# Minibinder variants against the CI repressor

An isoleucine on a helix of the CI repressor from Enterobacterales lay within the modelled binding site, among leucines, phenylalanines and acidic side chains. A 90-residue minibinder met this surface with its second and third helices. All structures and binding outcomes here were computed, and none was measured.

Target sequence: MDFKTGGQQVILRLVEAYGFSTRQMLCDHLGVSKSTLATRFMRDIFPAEWVIQCALETGVSLSWLVSGQGAIYENTADLIKLPKKKLLKEKLCDAGYCMFDRVFLPENLTEPFLLLDKDIKYIADMKFEEITDGKWLLNIDGNLSLKNLVKIPGEKVRVEGGTISFECMLKELKVIATIKNMTTEF

Starting binder: SREFRRLARRYATFEDINEAVRITLAQAGLELAEALLRQVVRDRRAGFSLGEIFLRVYEEAERRFNPEQREALERFAERVLRELIRRANQ

The predicted pose of the binder on its target:
Amino acid sequence: MDFKTGGQQVILRLVEAYGFSTRQMLCDHLGVSKSTLATRFMRDIFPAEWVIQCALETGVSLSWLVSGQGAIYENTADLIKLPKKKLLKEKLCDAGYCMFDRVFLPENLTEPFLLLDKDIKYIADMKFEEITDGKWLLNIDGNLSLKNLVKIPGEKVRVEGGTISFECMLKELKVIATIKNMTTEF
Amino acid sequence: SREFRRLARRYATFEDINEAVRITLAQAGLELAEALLRQVVRDRRAGFSLGEIFLRVYEEAERRFNPEQREALERFAERVLRELIRRANQ
């Protein structure tokens, strides 16, 4: 198959498939620079790696992404509009939405969102029943950050992942979201 | 090989699946690549792990490829094995 042309239209279909309003949102999602995307757009270069990722994440038909022909979604796609938030300078910023096929999301999600932190994408949930060992989005003195938690005896938790590890009572911990999974980026 | 299968089942990721499908698209064309993507979706619904899905995709590609295409797939498997070993040692 000749992949030397049609890249411009494919990039626009990627933006549509993810439910993004701008090509910049696509750049953020893919972890590529605006200049990289602009170069492929202007040179009409087919972005095979981005096309496959999109088809996997959204359930959009590969043939539609490649050619614009056929059904945009297979009849088995179970799409959700996943809120997207960016962790920037210890604040959580709204970053729109991303379309995802539920088949590629963890089970038992209640209030899920896609969290971007330093080019790593996480599937997070604002609802959880109990704090367990793992990665969590915490509010520490008004500053949001991702930390690893380890429960310890005495209704305490060890908080790791910052400059300094510390312990506190479980009831003192201000939790924003649990991290269910880390999505991979190119 | 036995080592490749063992390590892939445990350490393969979405990125490895993506690359296998990308190679299939480049080597064998859209119809086979789309068939592999549909297989991935069905396998996820059936509860297969990522490692299991990767192996099933790899094995289907291996079965369907002609000798020239299989050469490219073998080079891919060698690269993946090195990466799987690296992940296993972390």

Each trial modified the parent sequence, meaning the best binder up to that point.

## Helix 3 along target L56 and L62

Trial 1 changed E to D at position 15, E to V at 34 and R to T at 44. E15 had no stable contact, E34 hydrogen-bonded to target S61 and the L62 backbone, and R44 lay against target V103 and F104. Set against the parent sequence, the variant was a weaker predicted binder. It could not be placed reliably; lost hydrogen bonds may have contributed.

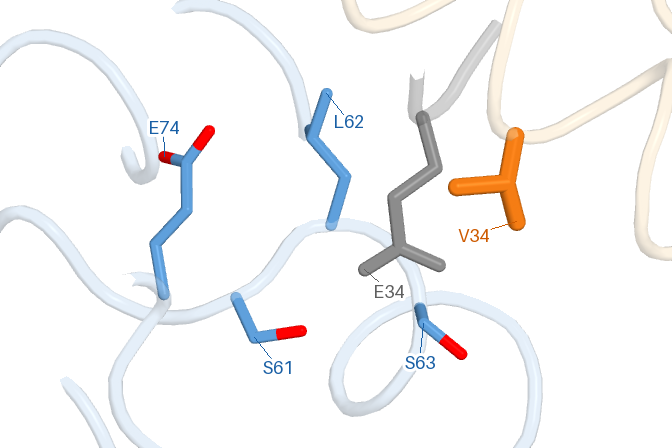
E to V at position 34 near target S61, L62, S63 and E74, with the old side chain gray, the new one orange and target residues blue. Here and below, any dashes link polar atoms that lie close in one sampled model; the text follows the consensus of the predictions, so the two can differ.

Trial 2 changed E to R at the noncontacting position 15 and L to Y at 37, where leucine touched target L56 and L62. In silico, affinity declined. No dependable pose emerged, perhaps because tyrosine fitted the leucine's space poorly.

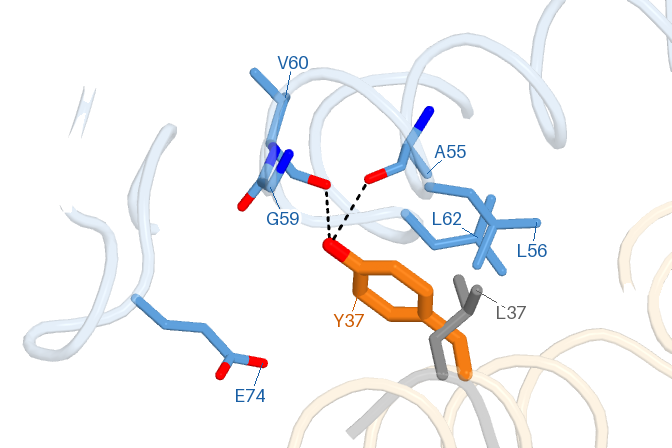
L to Y at position 37, with target A55, L56, L62 and E74.

## Helix 2 beside target A48 and I52

Trial 3 changed N to I at position 18, R to A at 22 and A to E at 26. N18 had rested on target I52 and R22 on target A48, while A26 grazed target F3. The modelled complex seemed far more tightly bound, and all three mutations were carried forward.

I18 now covered target E49, I52 and Q53, A22 met target A48 and E49, and E26 reached target A48. Better nonpolar packing plausibly outweighed the loss of hydrogen bonds to the backbone of target L62 and V103, though no single mutation could be credited.

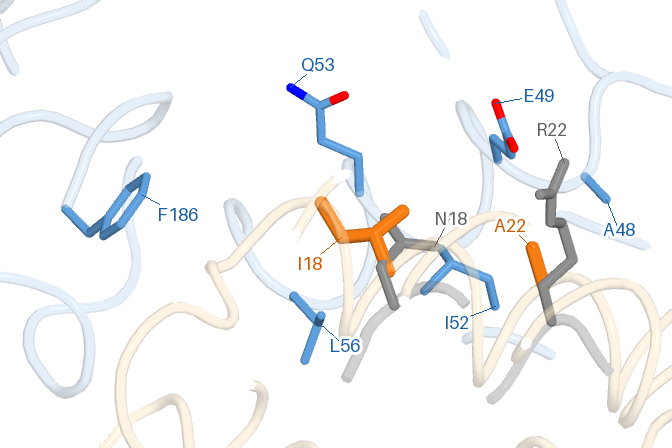
N to I at position 18 and R to A at 22, with target A48, E49, I52 and Q53.

## The nonpolar face and the outlying helices

Trial 4 changed L to F at position 30, R to K at 45 and R to W at 87. L30 had touched target L62 and S63, R45 touched target V103, and R87 had no regular partner. The predicted interface became neither stronger nor weaker, so the parent sequence stayed. F30 added target M1 and V66 and K45 kept its neighbor, but binder E34 lost a hydrogen bond to the target S63 backbone. Gains and losses may have cancelled.

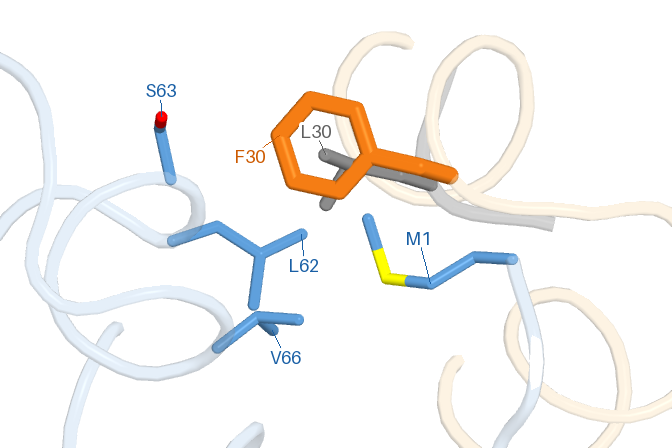
L to F at position 30, with target M1, L62, S63 and V66.

Trial 5 changed E to R at position 3, V to L at 21 and L to K at 37. E3 lay outside the interface, V21 touched target I52, and L37 touched target L56 and L62. The mutations sharply lowered predicted affinity. The binder found no clear placement, and a charged lysine pressed against leucines was a plausible cause.

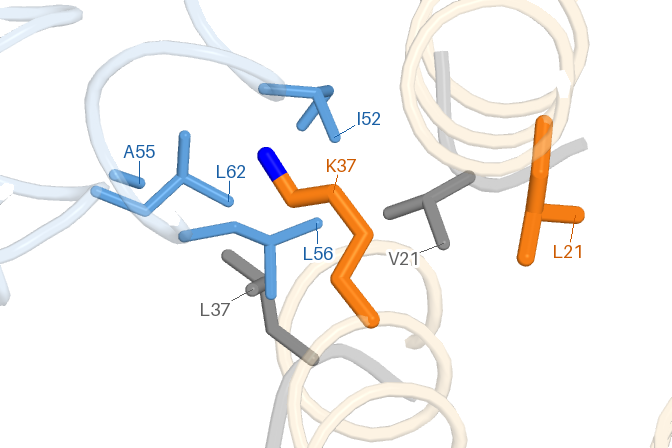
L to K at position 37 and V to L at 21, overlaid on the parent pose with target I52, A55, L56 and L62.

Trial 6 changed Y to I at position 11, A to W at 33 and R to W at 87. Of these, only A33 approached the target, brushing its L62. The variant was a much weaker predicted binder, with an uncertain pose. Tryptophan at 33 may have crowded the interface, or losing Y11 may have unsettled the binder's fold.

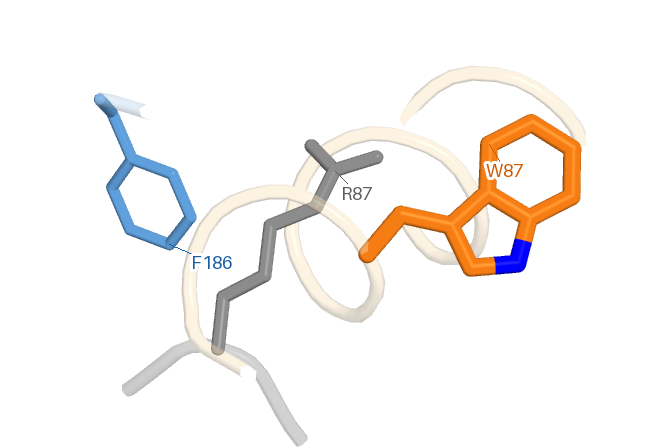
R to W at position 87, overlaid on the parent pose near target F186.

Trial 7 changed R to P at position 10, a helix 1 residue with no lasting target contact. Computed affinity fell far below that of the parent sequence. P10 made no stable contact either, yet the binder sat differently. Proline lacks the backbone amide hydrogen that a helix uses, so it probably distorted the scaffold.

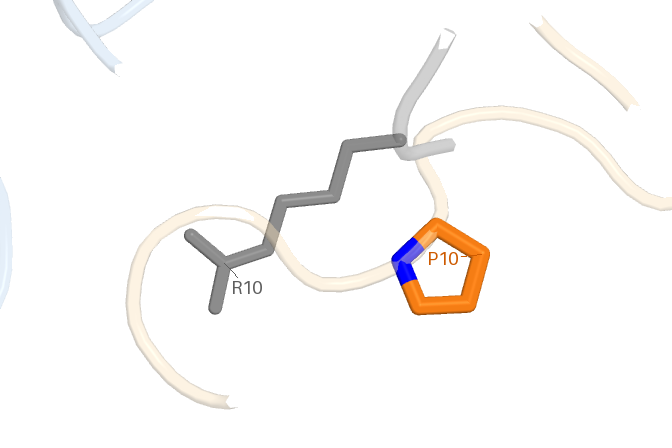
R to P at position 10, with the parent binder overlaid on the new pose.

## Around target F3, F46 and I52

Trial 8 changed E to L at position 19, E to M at 26 and L to Y at 30. E19 had sat near the like-charged target E49, E26 on target A48, and L30 on target L62 and S63. The modelled complex seemed much more loosely bound.

L19 touched target E49, M26 added target F3 and F46, and Y30 added target M1, while binder E34 lost its bond to the target S63 backbone. These contacts did not explain so large a drop.

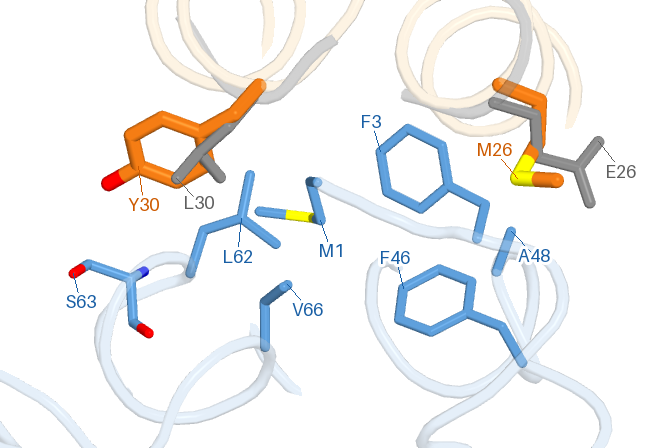
L to Y at position 30 and E to M at 26, with target M1, F3, F46, A48, L62 and S63.

Trial 9 changed E to K at position 19, near target E49, and L to R at 25, where leucine lay against target F3 and F46. The predicted interface became far weaker. No reliable pose was found, and burying arginine among aromatic rings likely cost more than any new attraction to target E49 could repay.

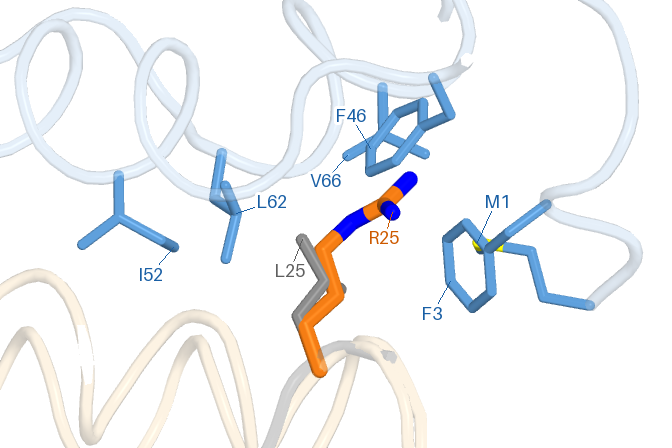
L to R at position 25, overlaid on the parent pose with target F3, F46, I52 and V66.

Trial 10 changed L to F at position 25 and E to V at 34. L25 had touched target F3 and F46, while E34 lay on target L62 and hydrogen-bonded to the target S63 backbone. Together they greatly lowered expected affinity, leaving the pose unresolved. Valine at 34 had also featured in trial 1, suggesting that the glutamate's hydrogen bonding mattered.

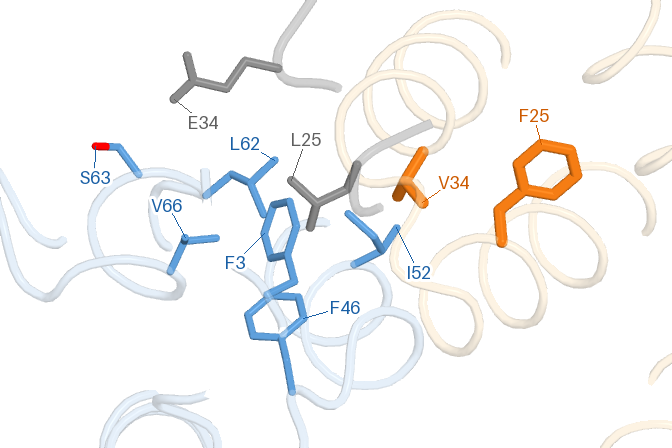
L to F at position 25 and E to V at 34, overlaid on the parent pose with target F3, F46, L62 and S63.

Trial 11 changed R to I at position 10, I to T at 18 and E to L at 26. R10 lay off the interface, I18 covered target E49, I52 and Q53, and E26 touched target A48. The variant was predicted to bind far more weakly and had no settled placement. Smaller, more polar threonine may have packed poorly, but the other mutations could equally have contributed.

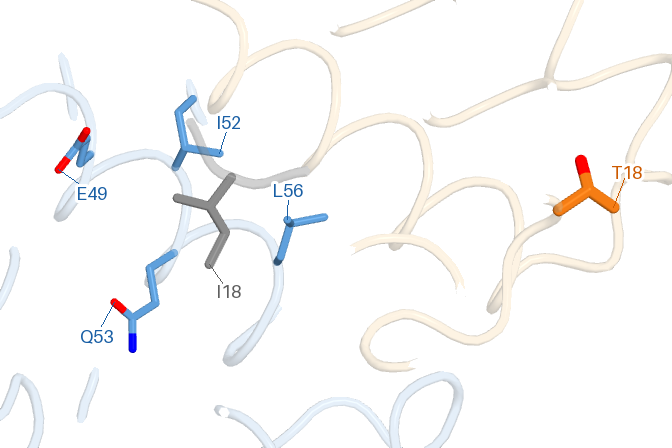
I to T at position 18, overlaid on the parent pose with target E49, I52, Q53 and L56.

Trial 12 changed only V to L at position 21, where valine touched target I52. In silico, affinity improved, and this variant became the parent sequence.

L21 spanned target I52 and L56, probably filling space that valine could not reach. Binder F14 and R44 gained contacts with target F186, and binder L50 with target E185, while binder L37 drew away from target L62. The result also pointed to the other mutations as the source of the loss in trial 5.

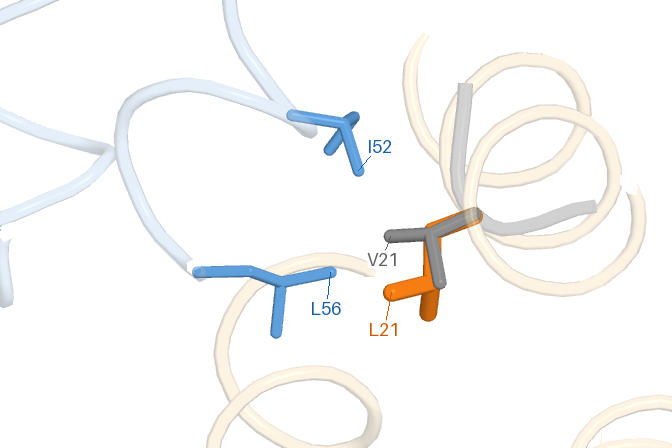
V to L at position 21, with target I52 and L56.

## From the aromatic patch to target E74

Trial 13 changed E to S at position 15, L to V at 25 and R to N at 38. E15 had no consistent partner, L25 touched target F3 and F46, and R38 formed a salt bridge with target E74. The modelled complex seemed more loosely bound.

V25 kept the aromatic contacts and added target I52, but N38 only skimmed target E74, and binder R44 and L50 lost their hold on the target's C terminus. The missing salt bridge was a likely contributor.

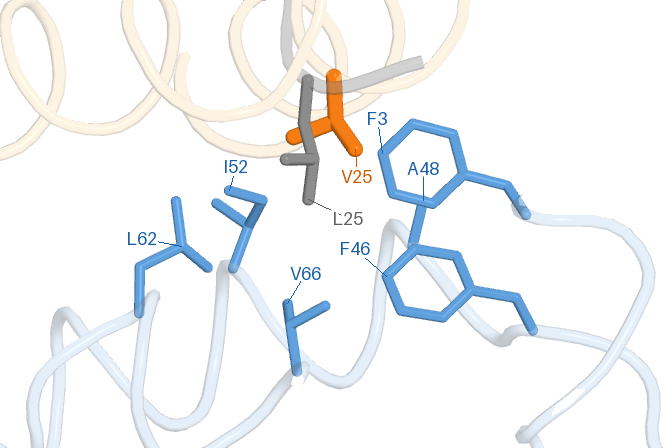
L to V at position 25, with target F3, F46 and I52.

Trial 14 changed only L to Y at position 37, where leucine rested on target L56. The predicted interface became weaker. Y37 touched target A55, L56, L62 and E74 and hydrogen-bonded to the A55 backbone, but the contacts gained in trial 12 with target E185 and F186 disappeared. The bulky ring may have shifted the binder, consistent with trial 2.

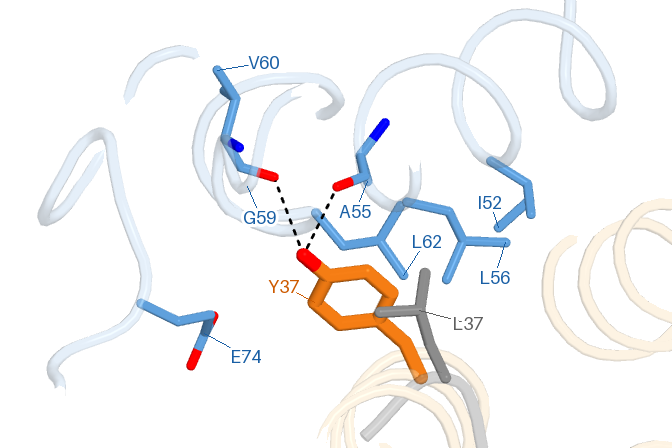
L to Y at position 37, with target A55, L56, L62 and E74.

Trial 15 changed L to F at position 25, which touched target F3 and F46, and L to V at 37, which touched target L56. The pair raised predicted affinity, and both entered the parent sequence.

F25 settled among target F3, A48, V51 and V66, V37 made only glancing contacts, and binder E26 gained target M1 and F3. A larger residue at 25 with a smaller one at 37 may have seated the helices better, though their effects were not separated.

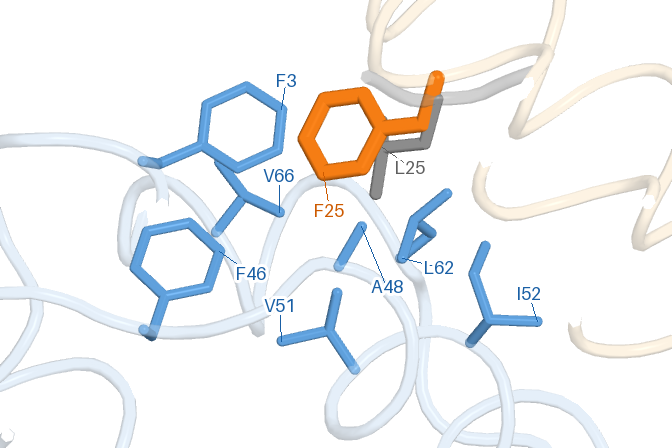
L to F at position 25, with target F3, A48, V51 and V66.

## The junction of helices 2 and 3

Trial 16 changed E to D at position 26, where glutamate lay against target M1, F3 and A48, close to target E49. Computed affinity declined steeply. D26 held no stable contact, and the binder adopted another pose. Since the charge was unchanged, aspartate's shorter reach or lower helix propensity probably mattered.

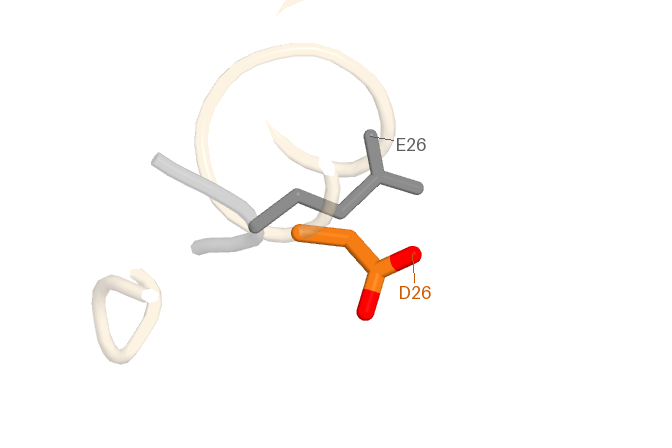
E to D at position 26, with the parent binder overlaid on the new pose.

Trial 17 changed F to V at position 25 and L to N at 30. F25 had contacted target F3, A48, V51 and V66, and L30 had covered target L62, S63 and V66. The modelled complex seemed far looser, with no trustworthy pose. Shrinking one side chain and making the other polar likely stripped away much of the hydrophobic packing.

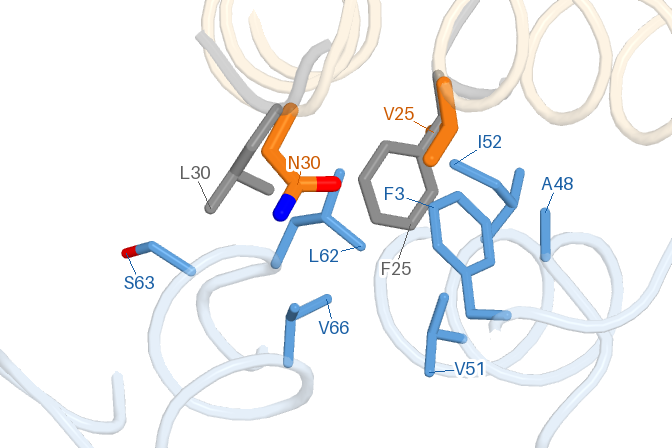
F to V at position 25 and L to N at 30, overlaid on the parent pose with target F3, V51, L62 and V66.

Trial 18 changed L to Y at position 30, which covered target L62, S63 and V66, and R to A at 38, the salt-bridge partner of target E74. The predicted interface became weaker. Y30 retained only target S63, and A38 had no partner. Either the reduced packing or the lost charge pair could have been responsible.

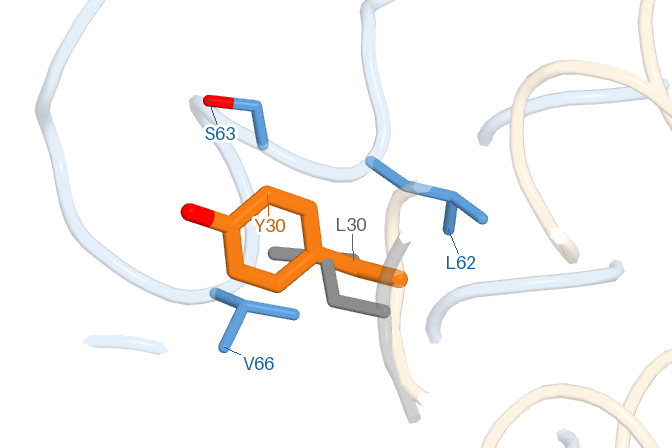
L to Y at position 30, with target L62, S63 and V66.

## The whole interface

The variant from trial 15 was the best overall, with predicted binding far better than at the start. It carried the new residues I18, L21, A22, F25, E26 and V37.

Final binder: SREFRRLARRYATFEDIIEALAITFEQAGLELAEALVRQVVRDRRAGFSLGEIFLRVYEEAERRFNPEQREALERFAERVLRELIRRANQ

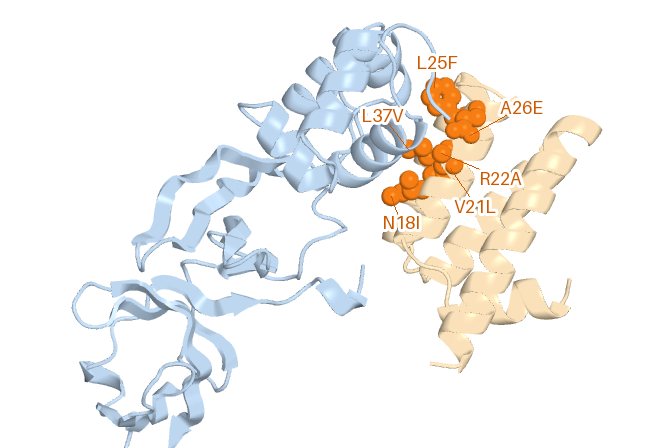
The final complex, with the target pale blue, the binder pale orange and side chains that differ from the start as orange spheres.

The predictions favored a largely nonpolar face on binder helix 2: isoleucine at 18 and leucine at 21 over target I52, alanine at 22 beside target A48, and phenylalanine at 25 among target F3, V51 and V66. At 26 they favored glutamate, despite the nearby target E49. Of these preferences, only leucine over valine at 21 and glutamate over aspartate at 26 were tested in isolation.

On helix 3, they favored leucine or possibly phenylalanine at 30, a glutamate at 34 hydrogen-bonding to target S63, a compact aliphatic residue at 37, and arginine at 38 paired with target E74. Binder F14, V40, R44, R45 and L50 completed the modelled interface, with R45 forming a salt bridge to target D101.

The predictions disfavored proline at 10, aspartate at 26 and tyrosine at 37. Less directly, combined mutations argued against positive charge at 25 or 37, tyrosine or asparagine at 30, tryptophan at 33, and removal of binder E34 or R38. Extra contacts alone did not ensure tighter predicted binding, particularly when others were lost elsewhere along the interface.